# Substitutions in a minibinder against a YdhG-like protein

Our target is a YdhG-like domain-containing protein from the Parcubacteria group.

Target sequence: MIKTDIHLDELTEKSELLKRLHEVVLSAHPKIEHRLFPIYIVYSLGEQTVALIYYKGKLVKEGGLYIGLHLNEPPKNKKFVSAADIKYLGITHGAHVKNVGQLTPQALDTIRAIGRI

Starting binder sequence: NYEPPYDEFLDLFFDFEQAMFGGDTREAISVYRKLLGLVARYGKYDKRFVDSMEIARQKFEAYMNQ

Here is the predicted structure of the unmutated complex.
Amino acid sequence: MIKTDIHLDELTEKSELLKRLHEVVLSAHPKIEHRLFPIYIVYSLGEQTVALIYYKGKLVKEGGLYIGLHLNEPPKNKKFVSAADIKYLGITHGAHVKNVGQLTPQALDTIRAIGRI
Amino acid sequence: NYEPPYDEFLDLFFDFEQAMFGGDTREAISVYRKLLGLVARYGKYDKRFVDSMEIARQKFEAYMNQ
């Protein structure tokens, strides 16, 4: 018997926070594509990785999610700090997000900045 | 009840990728072998190990061939 793959629809149905972050990232540019991996979702605009969301594994073991961004300029929102905790090519800044309340307008603007390549 | 340690696999998957991203080939090989061990032990009971290991294998092959 072959068990089915991890499905993004199932993950977003079980996590409102993941659903909201996924939607916000995709809203930054209509041509952003995504790909699901065992512990994160990677987002690309053309050949450029523009974001990733860790939804499982040791980086988010205490709960919530980690979102990494490709930002060409330092972010105004100080919650987004240098991505020293991960080594992913193209990702410059990131933040742990524990709940939807932390997705303030400024945080959303920061995330959407990934669409300005 | 039997619960395969998939969380342990995912923690090792993170370590595996970090080793490769950082160019630490010895560590990447070491962690890859641990992933293989978990698949050998639990893969026939939980397909998630097999499916995720295929992704790890593809990433490792790409890393070792660059």

Every structure and binding effect we discuss is computed, not measured.

## 1. Binder positions 14 and 51

We begin with F14->L and D51->W, which together are predicted to destabilize the complex greatly. In the template, our best design so far, F14 on the first helix rests against the target's I39, Y54, K58 and L59, while D51 on the third has no lasting contact. The mutant finds no reliable binding pose. Leucine may fill the ring's space poorly, but we cannot separate that from the added tryptophan.

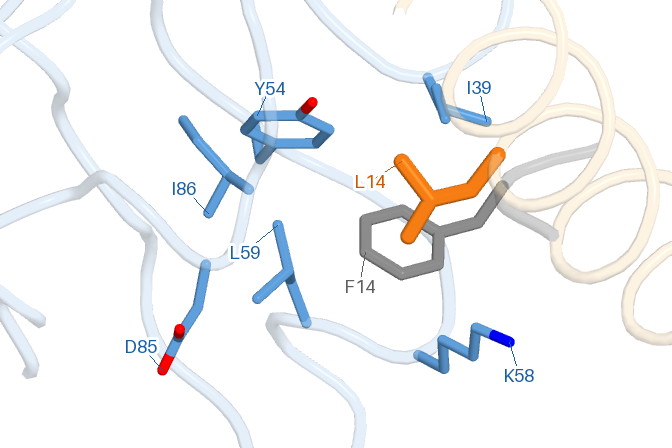
F14->L beside target I39, Y54, K58 and L59, with the old side chain gray, the new one orange and target residues blue. In every panel, a dashed line is a polar contact in that particular model; the discussion ignores those that don't recur across predictions.

## 2. Binder position 10

L10->A is expected to hurt. This first-helix leucine lies against the target's loop residues P38, I39 and K56. Alanine offers much less nonpolar surface, which may be why the mutant's placement becomes uncertain.

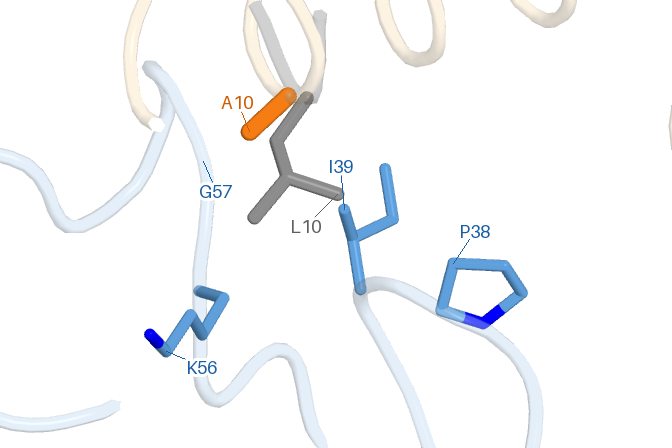
L10->A laid onto the template's pose, near target P38, I39 and K56.

## 3. Binder position 59

With K59->Y, predicted affinity decreases. From the third helix, the lysine leans on the target's F37 and hydrogen-bonds to its Y40. A rigid ring probably cannot do both jobs, though we have no trustworthy pose to check.

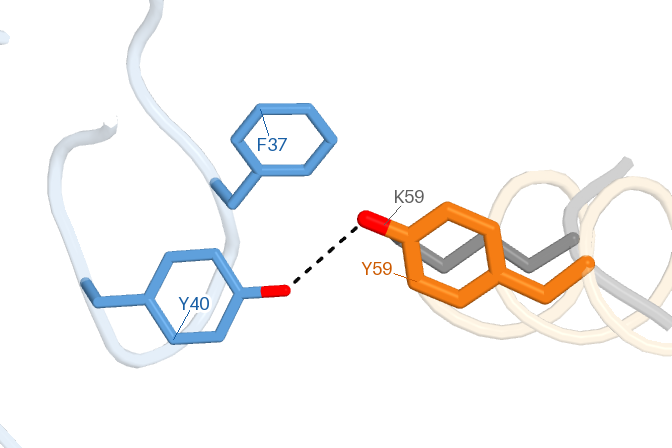
K59->Y with target F37 and Y40.

## 4. Binder position 11

Predicted affinity is far lower for D11->L. The aspartate touches the target's K58, hydrogen-bonds to its backbone and forms a salt bridge with target K61. Leucine can make neither polar interaction, a plausible reason why this mutant has no dependable pose.

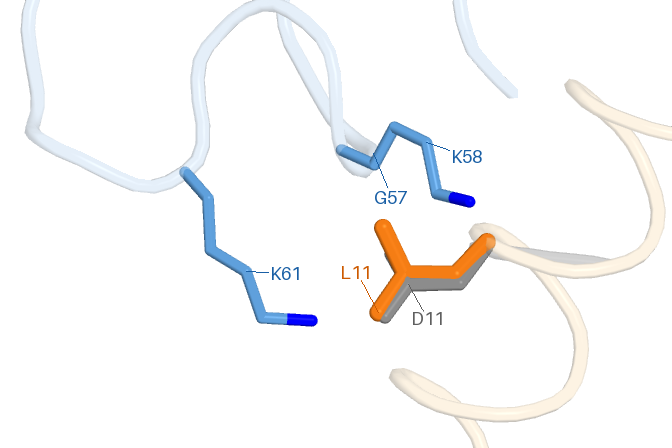
D11->L laid onto the template's pose, near target K58 and K61.

## 5. Binder positions 18 and 21

Q18->R with F21->Y is expected to hurt badly. Both face one target loop: Q18 touches I86 and hydrogen-bonds to the K87 backbone, while F21 lies against K87 and Y88. The mutant cannot be placed with confidence. Arginine might be repelled by the target's lysine, but the tyrosine could also be responsible.

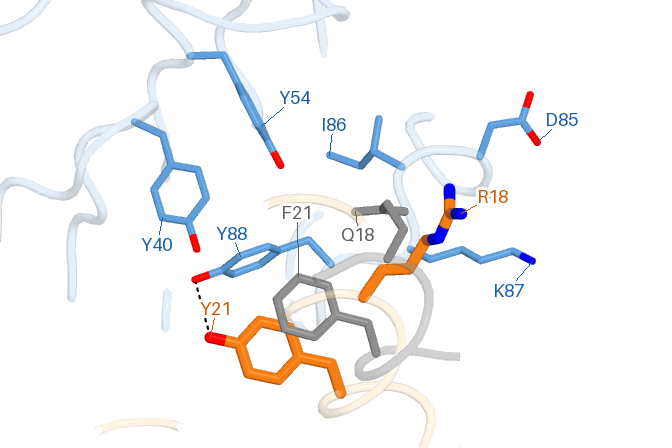
Q18->R and F21->Y near target I86, K87 and Y88.

## 6. Binder position 51

D51->S leaves predicted affinity about the same. The aspartate has no steady partner, whereas serine hydrogen-bonds to the target's D5. So a new hydrogen bond need not bring a gain, and we keep the aspartate.

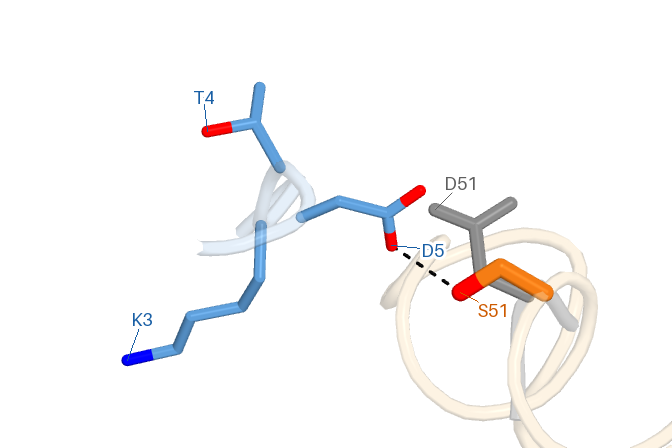
D51->S beside target K3, T4 and D5.

## 7. Binder position 17

E17->D is predicted to stabilize the complex greatly, and this mutant becomes the template. Both acids touch and hydrogen-bond to Y40, on a target strand, so the contacts alone don't explain the gain. Perhaps aspartate, one carbon shorter, makes the same bond while giving up less freedom of movement.

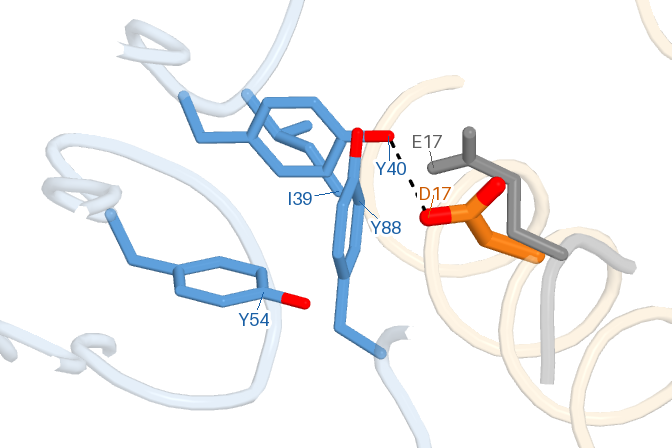
E17->D with target I39, Y40, Y54 and Y88.

## 8. Binder position 10

Now we try L10->A with D17 in place, and predicted affinity is lower. This time we can see what changes: alanine still touches the target's K56 but no longer reaches P38 or I39. That lost hydrophobic contact is the likely cost.

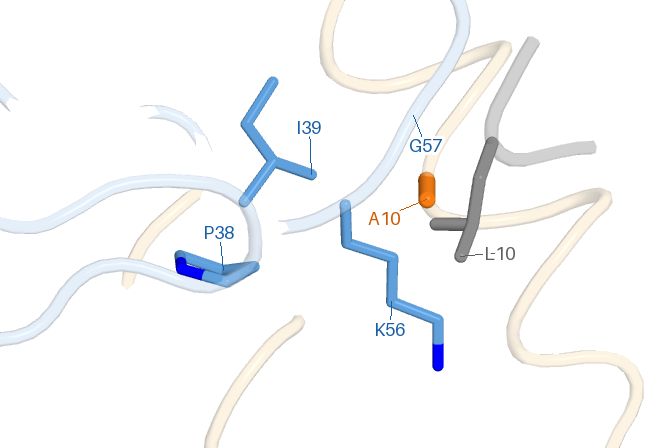
L10->A near target P38, I39 and K56.

## 9. Binder position 15

For D15->Q, predicted affinity decreases sharply. The aspartate, on the first helix, forms a salt bridge with the target's K58. Glutamine is polar but neutral, and the mutant has no convincing pose, which suggests that the charge matters.

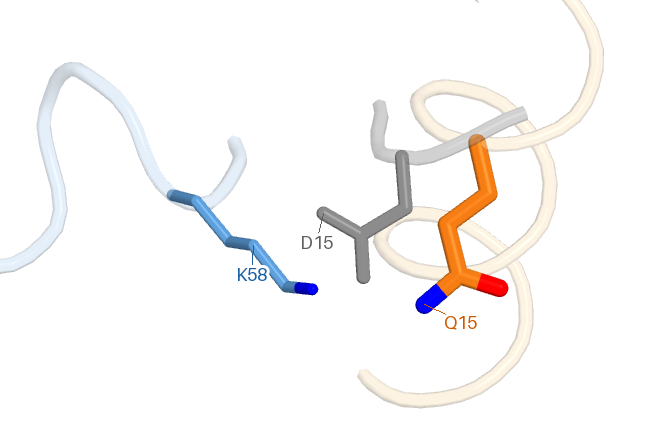
D15->Q beside target K58.

## 10. Binder positions 11 and 15

Together, D11->Y and D15->E are predicted to destabilize the complex severely. Both aspartates engage the target's K58, and D11 also pairs with its K61. Without them, the pose is unresolved. Tyrosine removes a charge while glutamate keeps one, but this mutant cannot tell us whether glutamate alone would be tolerated.

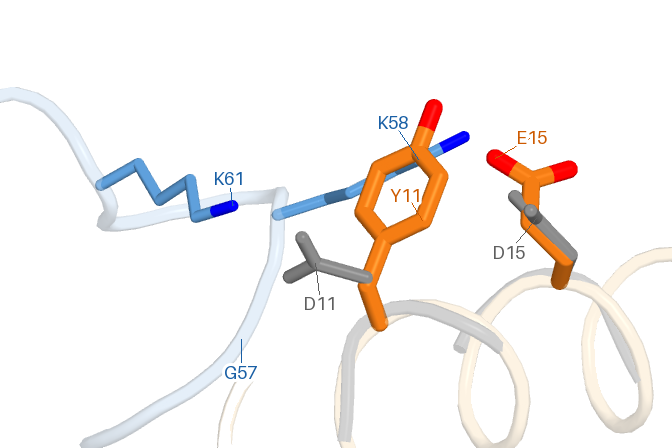
D11->Y and D15->E laid onto the template's pose, near target K58 and K61.

## 11. Binder positions 13 and 59

The pair F13->N and K59->A gives a much lower predicted affinity. In the template, F13 covers the target's P38 and I39, and K59 hydrogen-bonds to target Y40. Asparagine is small and polar, and alanine's side chain cannot hydrogen-bond. Either loss could account for the lack of a reliable pose.

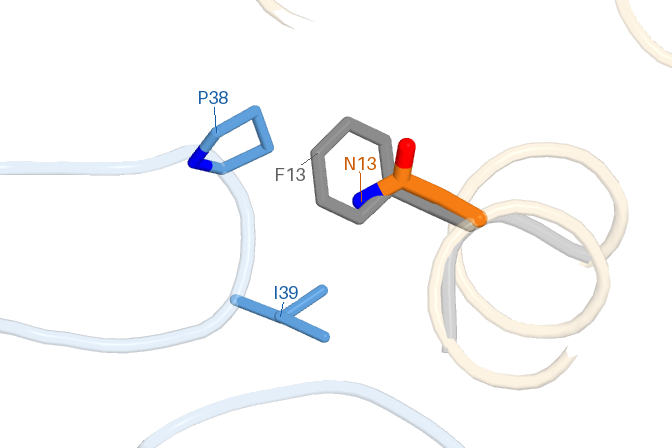
F13->N laid onto the template's pose, near target P38 and I39.

## 12. Binder position 10

What about a larger side chain here? L10->Y is expected to hurt. Tyrosine keeps leucine's contacts with the target's I39 and K56 and adds a hydrogen bond to K56, but loses P38. Elsewhere, binder Q18 gains contact with target K87 and a hydrogen bond to its backbone. The ring may simply fit less well than leucine, outweighing these additions.

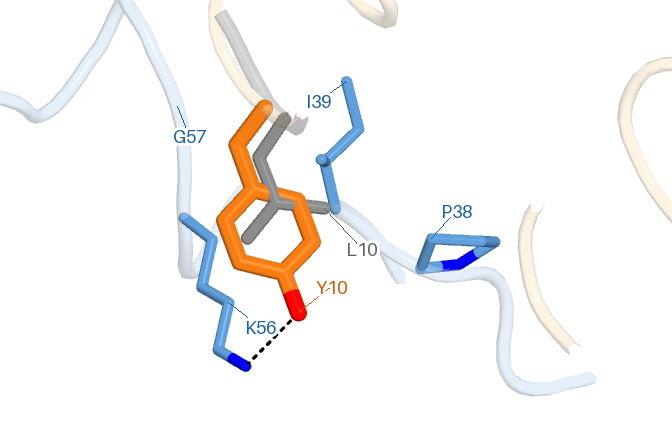
L10->Y with target P38, I39 and K56.

## 13. Binder position 15

Predicted affinity decreases with D15->T. The salt bridge to the target's K58 shrinks to a glancing contact. Meanwhile, binder Q18 moves its backbone hydrogen bond from target I86 to K87 and settles against that lysine. Both neutral replacements for D15 lose ground, so charge is the probable common factor.

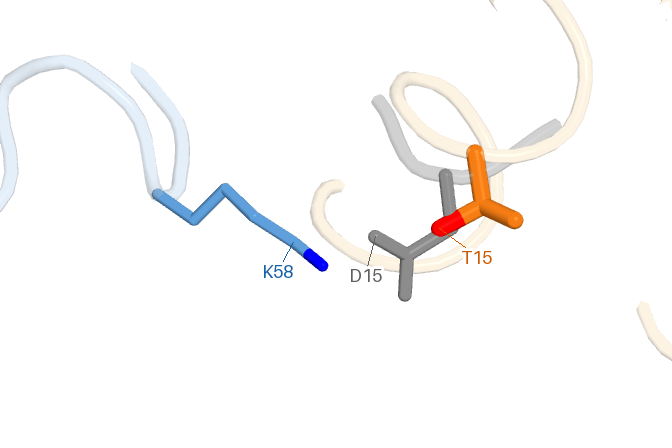
D15->T beside target K58.

## 14. Binder position 4

With P4->K, predicted affinity increases, and we carry the lysine forward in the template. Neither residue, near the start of the first helix, makes lasting contact with the target. The contacts offer no explanation, and any effect is presumably indirect.

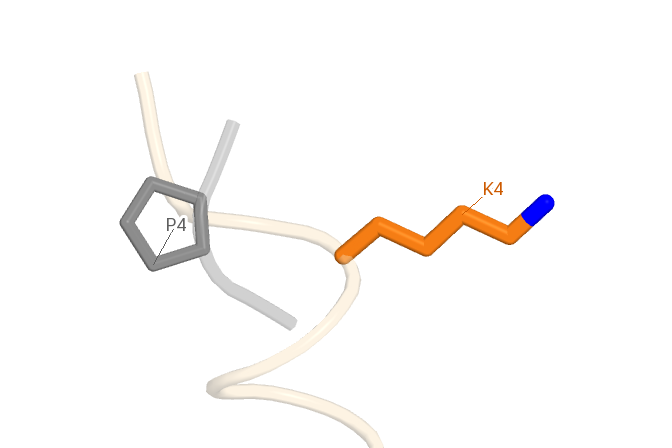
P4->K with the old binder laid onto the new pose and no target residue close enough to draw.

## 15. Binder position 10

On the template carrying K4, L10->Y is predicted to destabilize the complex strongly. Yet tyrosine touches the same target residues as leucine: P38, I39 and K56. The contacts don't account for the drop, although an awkward fit for the larger ring would suit both tyrosine results.

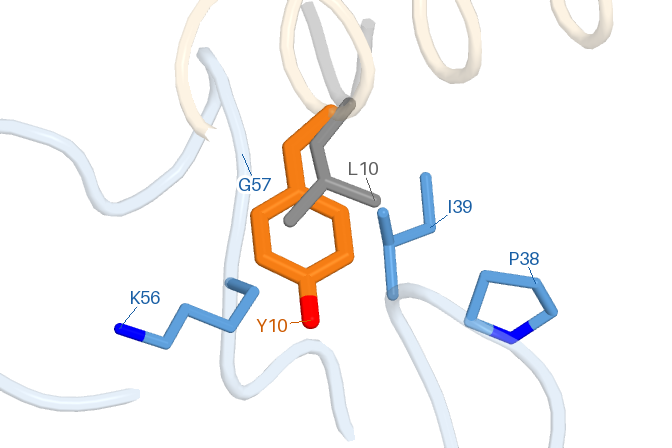
L10->Y among target P38, I39 and K56.

## 16. Binder positions 10 and 21

L10->A combined with F21->M is expected to help, and both substitutions enter the template. Alanine gives up the target's P38 and I39 but keeps K56, which binder Y6 now touches too. Methionine lies against target K87 and Y88, as phenylalanine did.

Recall that alanine alone is predicted to hurt on two earlier templates. The flexible methionine might sit better against its loop, or the binder might settle differently with both changes. We have no mutant with methionine alone, so the credit goes to the pair.

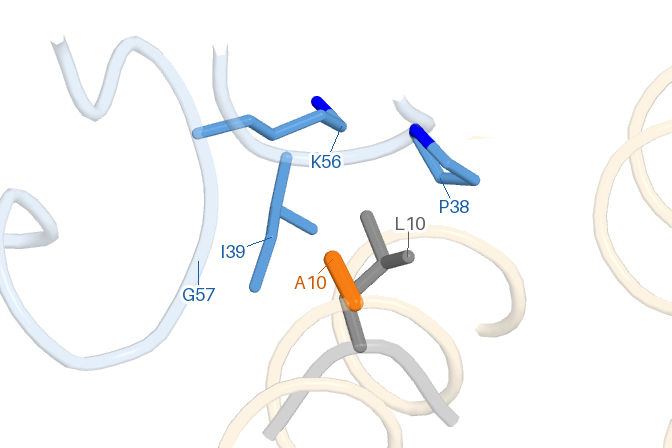
L10->A beside target P38, I39 and K56.

## 17. Binder position 55

I55->Y is expected to make little difference. Like isoleucine, this third-helix tyrosine rests on the target's F37 and P38, and it also touches and hydrogen-bonds to target D5. As at position 51, reaching D5 brings no clear benefit, so isoleucine stays.

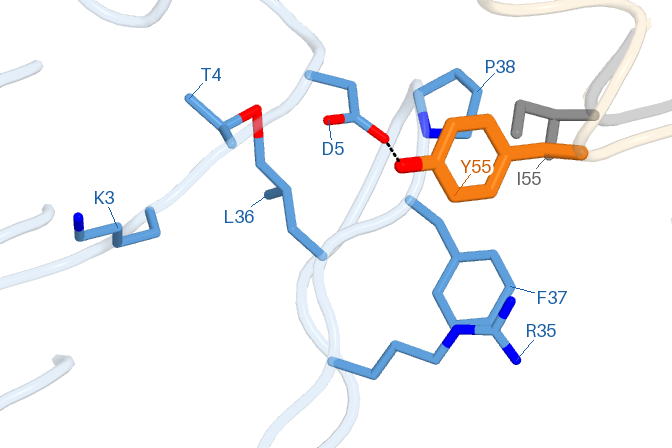
I55->Y with target D5, F37 and P38.

## 18. Binder position 17

Predicted affinity is much lower with D17->H. Aspartate sits against the target's Y40 and hydrogen-bonds to it, whereas the histidine mutant has no well-defined pose. Considering glutamate as well, we can infer that this spot prefers a compact acid to a longer chain or a ring.

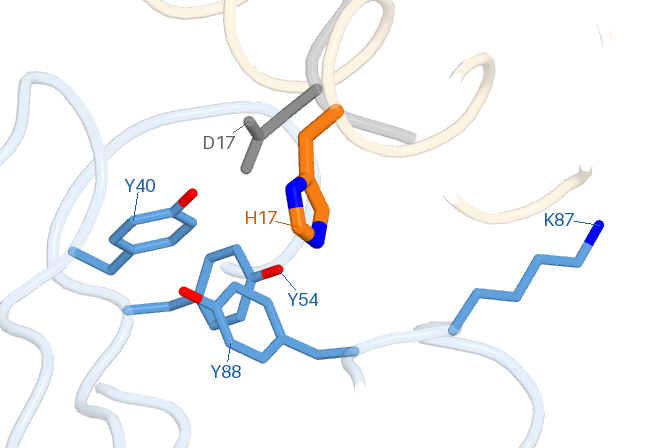
D17->H near target Y40, Y54, K87 and Y88.

## 19. Binder position 52

S52->Q is expected to hurt a great deal. Both residues touch the target's P38 from the third helix, so no lost contact explains it. Glutamine may be too large where the helix approaches that loop.

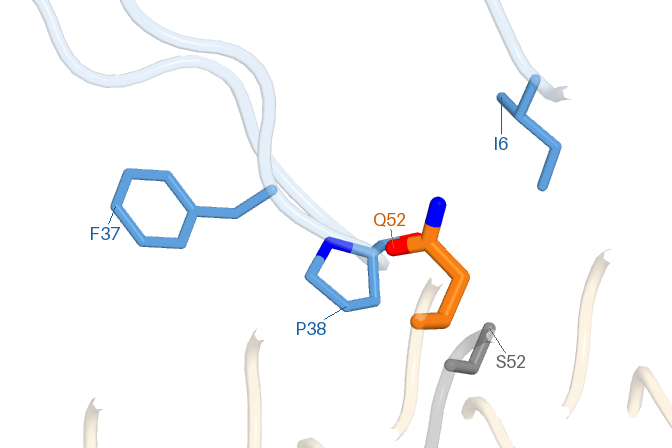
S52->Q with target I6, F37 and P38.

## What this target wants

Our best design carries P4->K, L10->A, E17->D and F21->M. Its interface is modelled with confidence, and its predicted affinity is far higher than the starting binder's.

Final binder sequence: NYEKPYDEFADLFFDFDQAMMGGDTREAISVYRKLLGLVARYGKYDKRFVDSMEIARQKFEAYMNQ

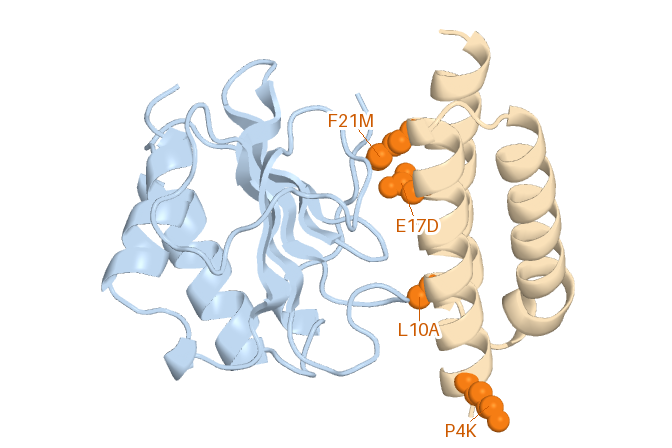
The whole final complex, with the target pale blue, the binder pale orange and side chains that differ from the start as orange spheres.

The predictions favor a first helix that pairs nonpolar packing with well-placed acids. Binder F13 and F14 cover the target's P38, I39, Y54 and L59, although we only see them replaced alongside other substitutions. Binder D11 and D15 engage target K58, and D7 forms a salt bridge with target K56. The largest predicted gain comes from a short acid at binder position 17, facing target Y40.

Further along, binder Q18 and M21 meet the target loop from I86 to Y88. At binder position 10, the predictions prefer leucine while F21 is present, and favor alanine only in company with M21. Lysine at position 4 is expected to help without steady target contact. On the third helix, they support a small S52 against target P38, isoleucine or tyrosine at 55 over target F37 and P38, and a flexible K59 reaching target Y40.

The predictions discourage removing the charge at binder positions 11 or 15, tyrosine at 10 or 59, histidine at 17 and glutamine at 52. Extra hydrogen bonds to the target's D5 are expected to add little.